A glycine set between a proline and a pair of leucines, just ahead of an acidic C-terminal tail, is the most distinctive residue of this site on RimM, a ribosome maturation factor from a Bacillota bacterium. The site also takes in neighbouring loops and largely hydrophobic strands. The binder is a 63-residue miniprotein with three helices.

Target sequence: MKGTRAWVVIGEITKPHGVRGAVRVLPHTDYPQRFDSLSEVYLGTDDDPEPKQMSFSLLGWQKDQLICRLGGVDSRDAAEKLRGKLLMVPREEAVPLPEGYYYIFDLVGLAVHTEDGEYLGRLKEVLQPGANDVYIVEAADGSGEILLPAIKEVILDVNLREGRMLVRLLPGLLEEE

Starting binder: MSREELFEEISKPLLRLFRKTGNKEFKEQLVIFLANWGSFSEEEKEELFSEFVEAQREYLRRR

Predicted structure:
């Protein structure tokens, strides 16, 4: 029987922190204060039908990542085994964020339009490699992927209710050869 | 060098190379460039451009 509970990702374990089992977590949101009230998470992968429940404690921050302790993870070796694992909650437990802040899972699938009204495609993925995020849009015209820096000059508006994202294309980014 | 010139000289060639070859290194380079766009100094922009030009020359030499 297929499970009925929907899981959403709120973070990803990137590496161990220290020697006592703490981990660093990349939050899948631009509102990391969401983690201040979190006492439990579920640990797994995208296709895991039954992620494992674990206690959660926020220990602090280093740059743009959380430093966290997970119940039962008491050594660096144990923490190393968790690299790449996802922190999830049931969708009904994903607390609302303040206006202007988003979970990555709410952004994926938005219809992306230019300020001139052209439909570019659907947002496929959010990468968090450095100073700003990079949005990957699957182009509606079959040309492949459109890569957009997630900065105020480019991402003009996000409307979750209507399922739309408004963008301004940087000069030359989309032009064909 | 203007922002428009940087996109024309870096982003467009990288995207074209990724689309033509499927080589994920070109996509990764483009992602890094875009992820740091707002934080680059003028010196960093010129350094990235110089590195890109040299990498592209090396790619073309192997043809």
């Amino acid at each position: 029987m297929k499970g009925t509970r929907a899981w959403v990702v709120i973070g990803e374990i990137t590496k161990p922190h220290g020697v006592r089992g703490a981990v660093r977590v990349l939050p899948h949101t631009d509102y990391p204060q969401r983690f201040d009230s979190l006492s439990e998470v579920y640990l797994g992968t995208d296709d895991d039908p039954e992620p494992k429940q674990m206690s959660f404690s926020l220990l602090g921050w280093q740059k743009d990542q959380l430093i966290c302790r997970l119940g039962g993870v008491d050594s660096r070796d144990a923490a190393e085994k968790l690299r790449g694992k996802l922190l999830m909650v049931p969708r009904e437990e994903a607390v609302p964020l303040p206006e202007g802040y988003y979970y990555i899972f709410d952004l994926v699938g938005l219809a992306v339009h230019t300020e001139d009204g052209e439909y570019l495609g659907r947002l496929k993925e959010v990468l968090q490699p450095g100073a700003n995020d990079v949005y990957i849009v699957e182009a509606a015209d079959g040309s492949g992927e459109i890569l957009l820096p997630a900065i105020k000059e480019v991402i003009l508006d996000v409307n979750l209710r209507e399922g739309r994202m408004l963008v301004r294309l940087l000069p030359g980014l989309l032009e064909e050869e | 060098m203007s922002r428009e010139e940087l996109f024309e000289e870096i982003s467009k060639p990288l995207l074209r190379l990724f689309r033509k070859t499927g080589n994920k290194e070109f996509k990764e380079q483009l992602v890094i460039f875009l992820a740091n766009w707002g934080s680059f100094s003028e010196e960093e922009k010129e350094e990235l451009f110089s590195e890109f030009v040299e990498a592209q020359r090396e790619y073309l030499r192997r043809r």

All structures and binding effects here are computed by models, and experiments could give different answers. Every substitution is in the binder, and residues numbered above 100 belong to the target.

## Mutant 1: positions 15, 19 and 30

Leu15 to Gln and Arg19 to Lys in helix 1 come with Leu30 to Tyr in helix 2. The starting design has no reliable pose, so the old residues have no contacts to report. The mutant is a better predicted binder and becomes the current lead.

Gln15 hydrogen bonds to the backbone of target Gly172 and Leu173 and rests against Glu175. Lys19 grazes Glu145 and Glu175, while Tyr30 lies on Leu147. An amide can satisfy exposed backbone as leucine cannot, which may help, but the three substitutions share the credit.

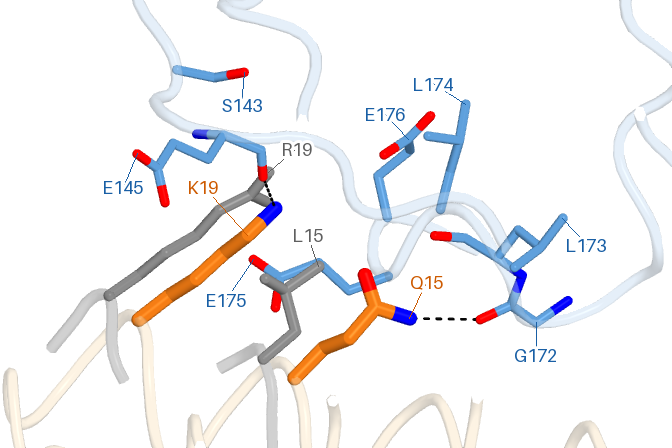
Leu15 to Gln and Arg19 to Lys near target Glu145 and Gly172 to Glu176, with old side chains gray, new ones orange and target residues blue. In every panel, a dashed line is a polar contact in that particular model; a bond that most other predictions lack is treated as absent in the text.

## Mutant 2: positions 16, 27 and 34

This mutant combines Arg16 to Tyr, Lys27 to Arg and Leu34 to Asp. Arg16 leans on target Glu175, and Lys27 forms a salt bridge with Glu145. Leu34 nestles among Val134, Leu147 and Pro149, with its backbone hydrogen bonded to Asn132. The result is a far poorer predicted binder.

No dependable pose remains. Asp34 is the main suspect, since burying a carboxylate against hydrophobic side chains is costly, though it is not tested alone.

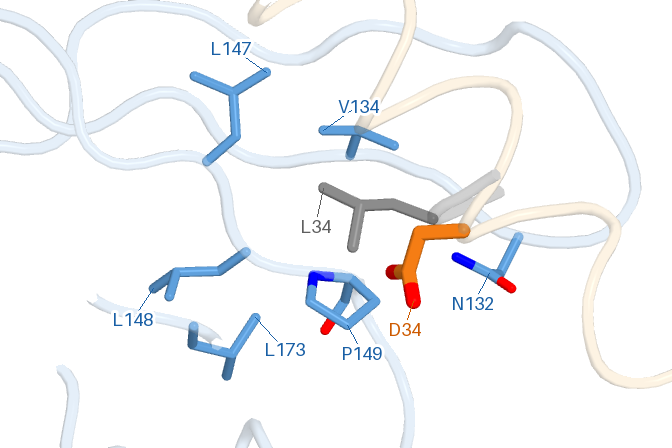
Leu34 to Asp, overlaid on the earlier design's pose, with target Asn132, Val134, Leu147 and Pro149.

## Mutant 3: position 8

Glu8 to Leu changes a helix 1 residue that lies against target Pro171 and Gly172. This is a poorer predicted binder, and it cannot be placed with confidence. Glutamate may suit a partly exposed position, offering methylenes to the proline and a charged tip to water, but the contacts alone do not explain the loss.

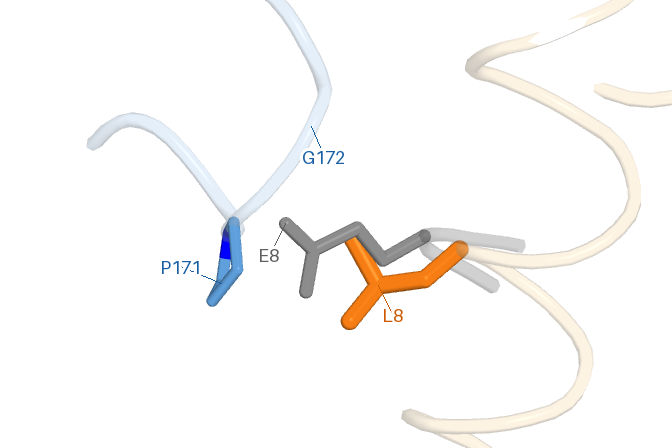
Glu8 to Leu beside target Pro171 and Gly172.

## Mutant 4: position 18

Phe18 to Trp alters a helix 1 ring that only brushes target Leu147. A better predicted binder results, and it takes over as the current lead. Trp18 makes solid contact with Leu147, probably because the larger indole spans a gap that the phenyl ring leaves open.

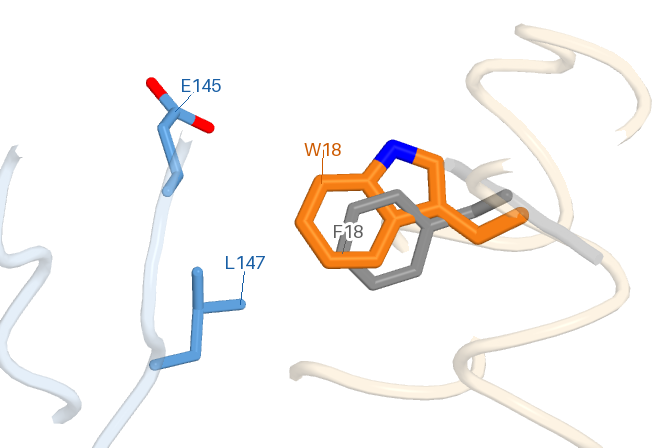
Phe18 to Trp with target Glu145 and Leu147.

## Mutant 5: position 11

Ser11 to Ala removes the hydroxyl from a residue that sits against target Gly172 and hydrogen bonds to its backbone. The mutant is a far poorer predicted binder.

Ala11 keeps no lasting contact. Glu8 also loses Pro171 and Gly172, and Gln15 loses its hydrogen bond to Gly172. The small polar side chain seems to help hold the target's tail along helix 1 in this design.

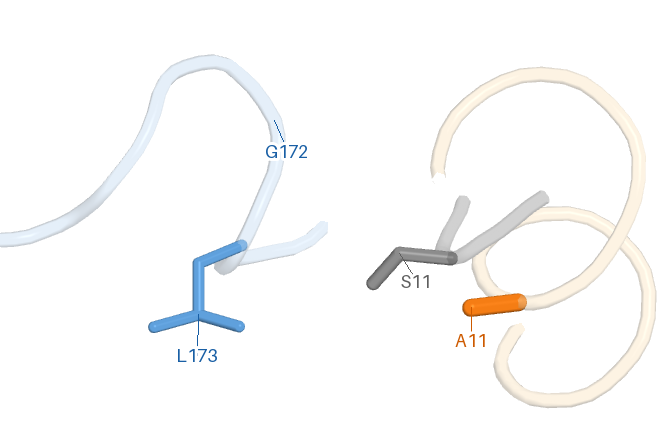
Ser11 to Ala next to target Gly172 and Leu173.

## Mutant 6: positions 12 and 13

Lys12 to Arg is paired with Pro13 to Gln. Lys12 touches target Gly172, whereas Pro13 has no persistent contact. Together they give a better predicted binder, which becomes the current lead.

Arg12 keeps Gly172 and reaches Glu176, lying against it and forming a salt bridge, although binder Arg3 loses its salt bridge to Glu153. Gln13 stays clear of the target. The guanidinium suits the acidic tail, and removing a proline may regularize helix 1, so either substitution could be responsible.

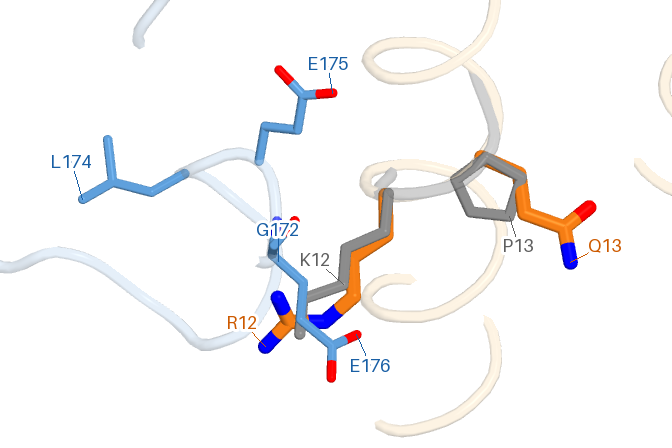
Lys12 to Arg and Pro13 to Gln, with target Gly172, Leu174, Glu175 and Glu176.

## Mutant 7: positions 15 and 39

The substitutions are Gln15 to Glu and Ser39 to Val. In the current lead, Gln15 hydrogen bonds to the backbone of target Gly172, Leu173 and Glu175 and packs against Glu175. Ser39, in helix 2, skims Ala131. The pair makes a poorer predicted binder.

Glu15 bonds to the backbone of Leu174 instead, Val39 settles against Ala131, and Arg12 no longer packs against Glu176. Glutamate cannot donate hydrogen bonds to carbonyls and adds negative charge beside an acidic tail. That is a plausible cause, though Val39 may contribute.

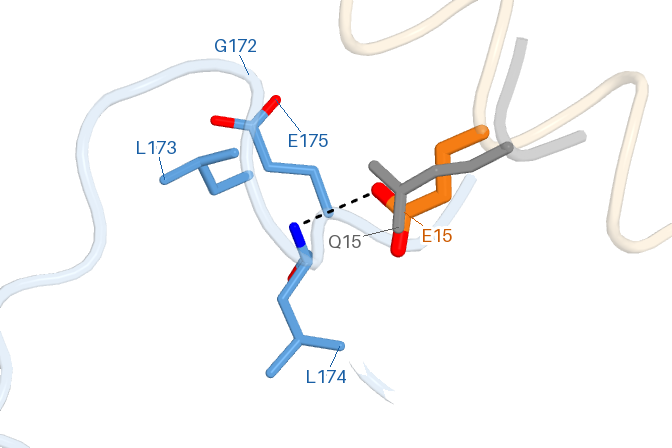
Gln15 to Glu alongside target Gly172, Leu173, Leu174 and Glu175.

## Mutant 8: positions 8, 16 and 35

Here Glu8 to Leu joins Arg16 to Asp and Ala35 to Gln. Glu8 contacts target Pro171 and Gly172, and Arg16 lightly touches Glu175 and Glu176. Ala35, in helix 2, sits on Pro129 and makes backbone-to-backbone hydrogen bonds with Ala131 and Asn132. This mutant is a far poorer predicted binder, with no credible pose.

Leu8 is already unfavorable alone, Asp16 may repel the tail, and Gln35 may crowd the loop. Their effects cannot be separated.

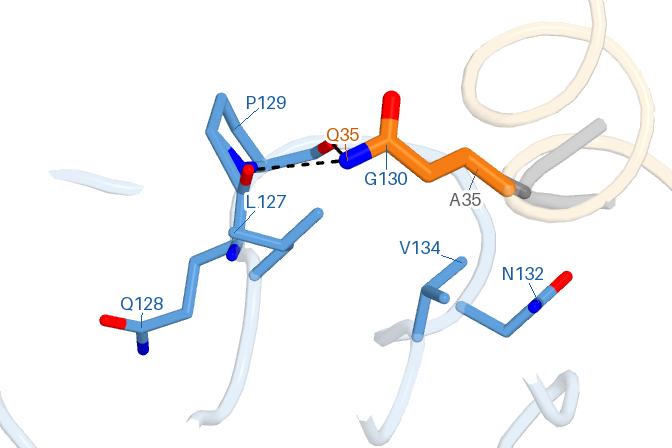
Ala35 to Gln amid target Leu127, Pro129, Gly130, Asn132 and Val134.

## Mutant 9: position 35

Ala35 to Leu enlarges the side chain on target Pro129, where the binder's backbone pairs with Ala131 and Asn132. It yields a far poorer predicted binder that has no reliable placement. Backbone pairing needs a close approach, and leucine probably takes up too much room to allow it.

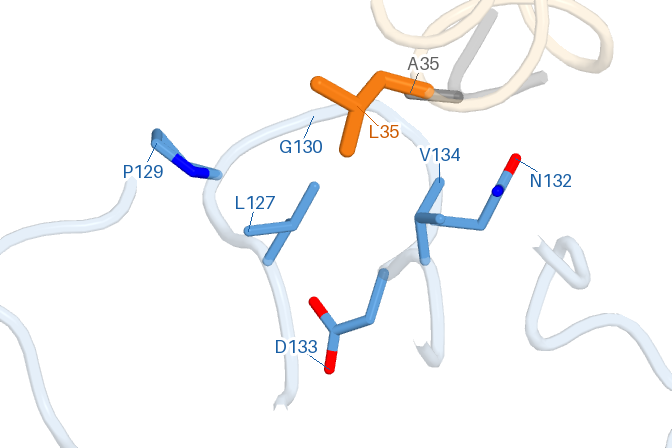
Ala35 to Leu with target Pro129, Gly130, Asn132 and Val134.

## Mutant 10: positions 11 and 15

Ser11 to Ile and Gln15 to Tyr both face the target's tail. Ser11 hydrogen bonds to the Gly172 backbone, and Gln15 to the backbone of Gly172, Leu173 and Glu175. The double mutant is a far poorer predicted binder.

Its pose is uncertain. Isoleucine, like alanine, lacks the hydroxyl, and tyrosine is unlikely to reproduce the amide's bonding geometry. The added bulk of either may also hold the tail away.

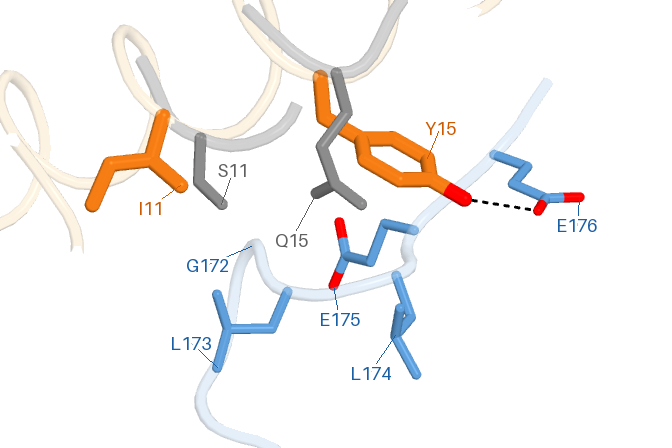
Ser11 to Ile and Gln15 to Tyr by target Gly172 to Glu176.

## Mutant 11: positions 12, 30 and 39

Arg12 to Thr, Tyr30 to Leu and Ser39 to Val are made together. Arg12 touches target Gly172 and forms a salt bridge with Glu176, Tyr30 covers Leu147, and Ser39 just reaches Ala131. The outcome is a poorer predicted binder.

Thr12 only grazes Gly172. Leu30 still contacts Leu147, Val39 meets Ala131, and Gln15 shifts its packing from Glu175 to Leu174. The lost salt bridge is a likely cause, but the smaller residue at 30 could matter, and Val39 has now appeared in two poorer mutants.

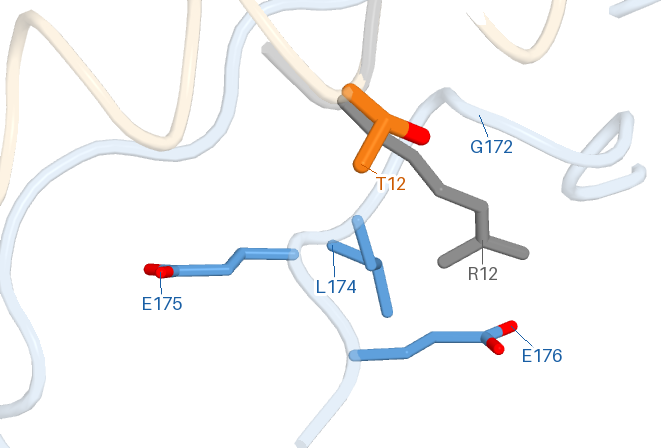
Arg12 to Thr near target Gly172, Leu174, Glu175 and Glu176.

## Mutant 12: position 35

Ala35 to Val adds two methyl groups to the residue that rests on target Pro129 and pairs with the backbone of Ala131 and Asn132. It is a far poorer predicted binder.

Val35 contacts Pro129 and Ala131, but the backbone pairing disappears, as does the hydrogen bond from Leu34 to Asn132. Arg16 gains contact with Glu175 while Arg12 stops packing against Glu176. Even modest branching appears to push the loop out of hydrogen-bonding range.

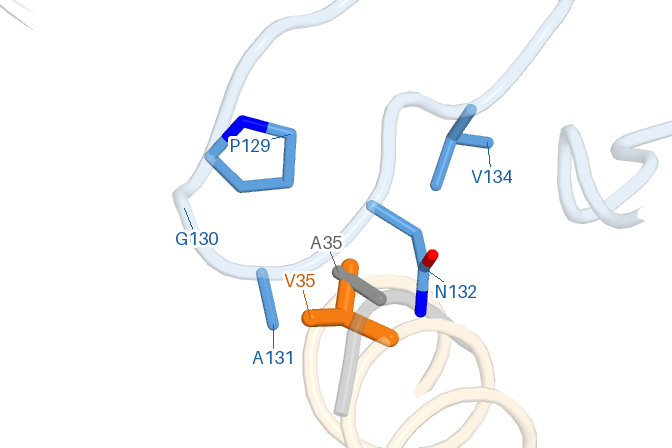
Ala35 to Val against target Pro129, Gly130, Ala131, Asn132 and Val134.

## Mutant 13: positions 15, 35 and 36

This mutant carries Gln15 to Ser, Ala35 to Met and Asn36 to Ala. Gln15 bonds to the backbone of the target's tail, Ala35 fits against Pro129, Ala131 and Asn132, and Asn36 hydrogen bonds to the Ala131 backbone. The combination is a far poorer predicted binder and finds no trustworthy pose.

Met35 fits the pattern of crowding at this position. Ser15 may also be too short to reach the tail, and Ala36 has no side-chain hydrogen bond to offer.

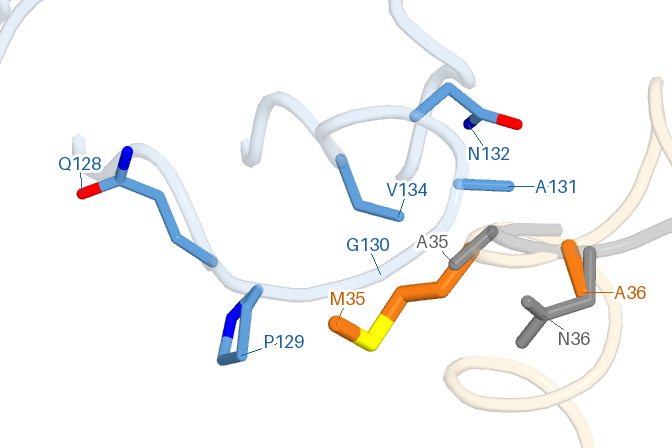
Ala35 to Met and Asn36 to Ala with target Pro129, Gly130, Ala131 and Asn132.

## Mutant 14: positions 38, 45 and 63

Gly38 to Gln in helix 2 accompanies Lys45 to Met in helix 3 and Arg63 to Pro at the C-terminus. None of the old residues touches the target consistently. The mutant is a better predicted binder and replaces the current lead.

Gln38 lies against target Ile151 and hydrogen bonds to Glu153, while Met45 and Pro63 stay off the interface. Val31 gains contact with Val134, and the Ala35 backbone gains a hydrogen bond to Asn132. At the tail, Glu8 loses Gly172, Ser11 loses its hydrogen bond to Gly172, and Gln15 loses its bond to Leu173. Extending the interface through Gln38 probably outweighs those losses, although that substitution is not isolated.

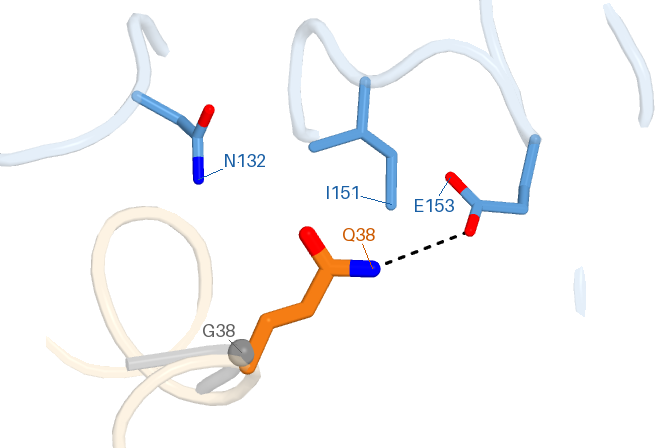
Gly38 to Gln with target Asn132, Ile151 and Glu153.

## Mutant 15: positions 29 and 47

Gln29 to Asp in helix 2 and Glu47 to Ala in helix 3 change residues with no stable target contact. The mutant is a comparable predicted binder, so the current lead stays. Neither new residue engages the target, which likely explains the indifference.

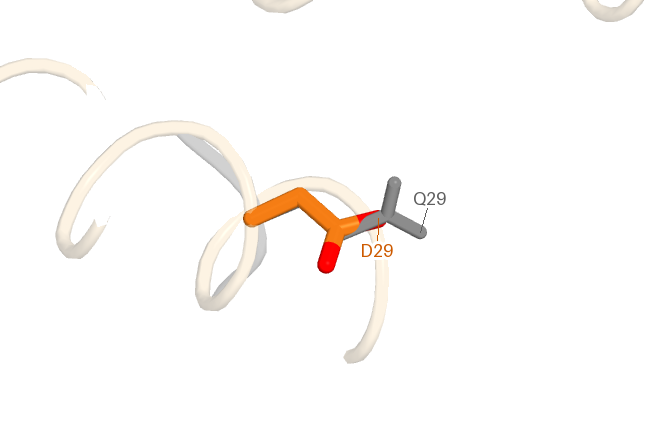
Gln29 to Asp, with no target residue close enough to draw.

## Mutant 16: position 24

Lys24 to Gln removes a charge from a helix 2 position that makes no regular contact with the target. The result is an equally good predicted binder, or nearly so, and is not carried forward. Gln24 also stays away from the target, suggesting that this charge matters little.

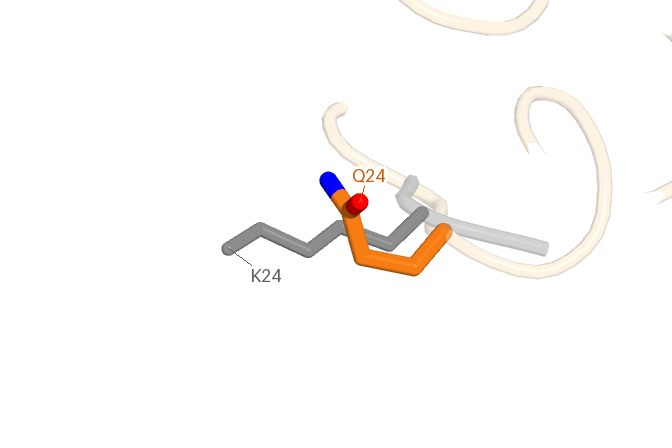
Lys24 to Gln, with no target residue in drawing range.

## Mutant 17: positions 20, 31 and 52

Lys20 to Arg, Val31 to Ala and Phe52 to Tyr are combined. Only Val31 is at the interface, where it meets target Leu127, Pro129 and Val134. This is a similar predicted binder, and the current lead is retained.

Ala31 touches those residues and Leu147 only lightly, and Arg20 and Tyr52 make no lasting contact. Lys27 picks up Leu147 and Ala35 picks up Gly130, which may compensate for the smaller side chain.

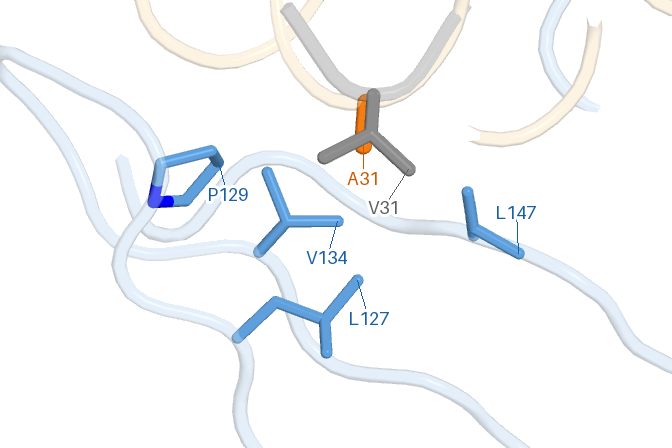
Val31 to Ala among target Leu127, Pro129, Val134 and Leu147.

## The resulting design

Mutant 14 is the best overall, accumulating the substitutions of mutants 1, 4, 6 and 14. It is a far better predicted binder than the start, and its interface is modelled with confidence.

Final binder: MSREELFEEISRQLQRLWKKTGNKEFKEQYVIFLANWQSFSEEEMEELFSEFVEAQREYLRRP

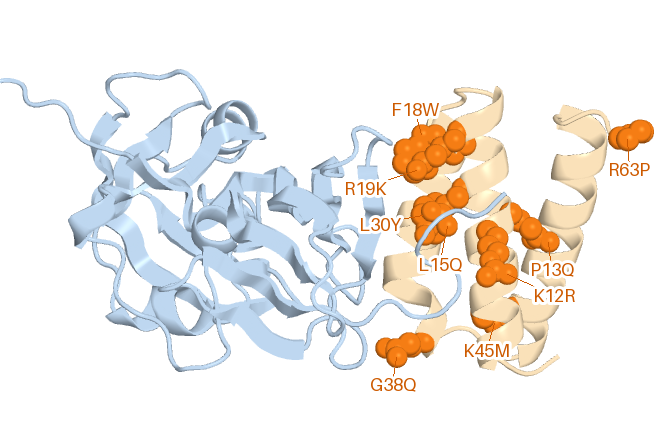
The whole final complex, with the target pale blue, the binder pale orange and side chains that differ from the start as orange spheres.

## What the predictions favor

On the target's strands, the predictions favor hydrophobic cover. Binder Trp18, Tyr30 and Leu34 gather around target Leu147, with Leu34 also reaching Val134 and Pro149, so a charge at 34 looks unwise. Val31 meets Leu127, Pro129 and Val134 but appears to tolerate alanine.

At the target's Pro129 to Asn132 loop, they favor a close backbone approach. Position 35 should stay alanine, since every larger residue tried there comes with a large predicted loss. Asn36 bonds to the loop's backbone, and Gln38 extends the interface to Ile151 and Glu153.

Along the target's tail, they favor a small polar Ser11 and a neutral amide at Gln15 facing Gly172, with Glu8 on Pro171 and Phe7 on Leu170 and Leu173. Basic side chains meet the glutamates: Arg12 pairs with Glu176, Lys19 with Glu175, and Lys27 with Glu145 on the nearby strand. The changes to avoid here are leucine at 8, a nonpolar residue at 11, and probably new negative charge facing the acidic tail.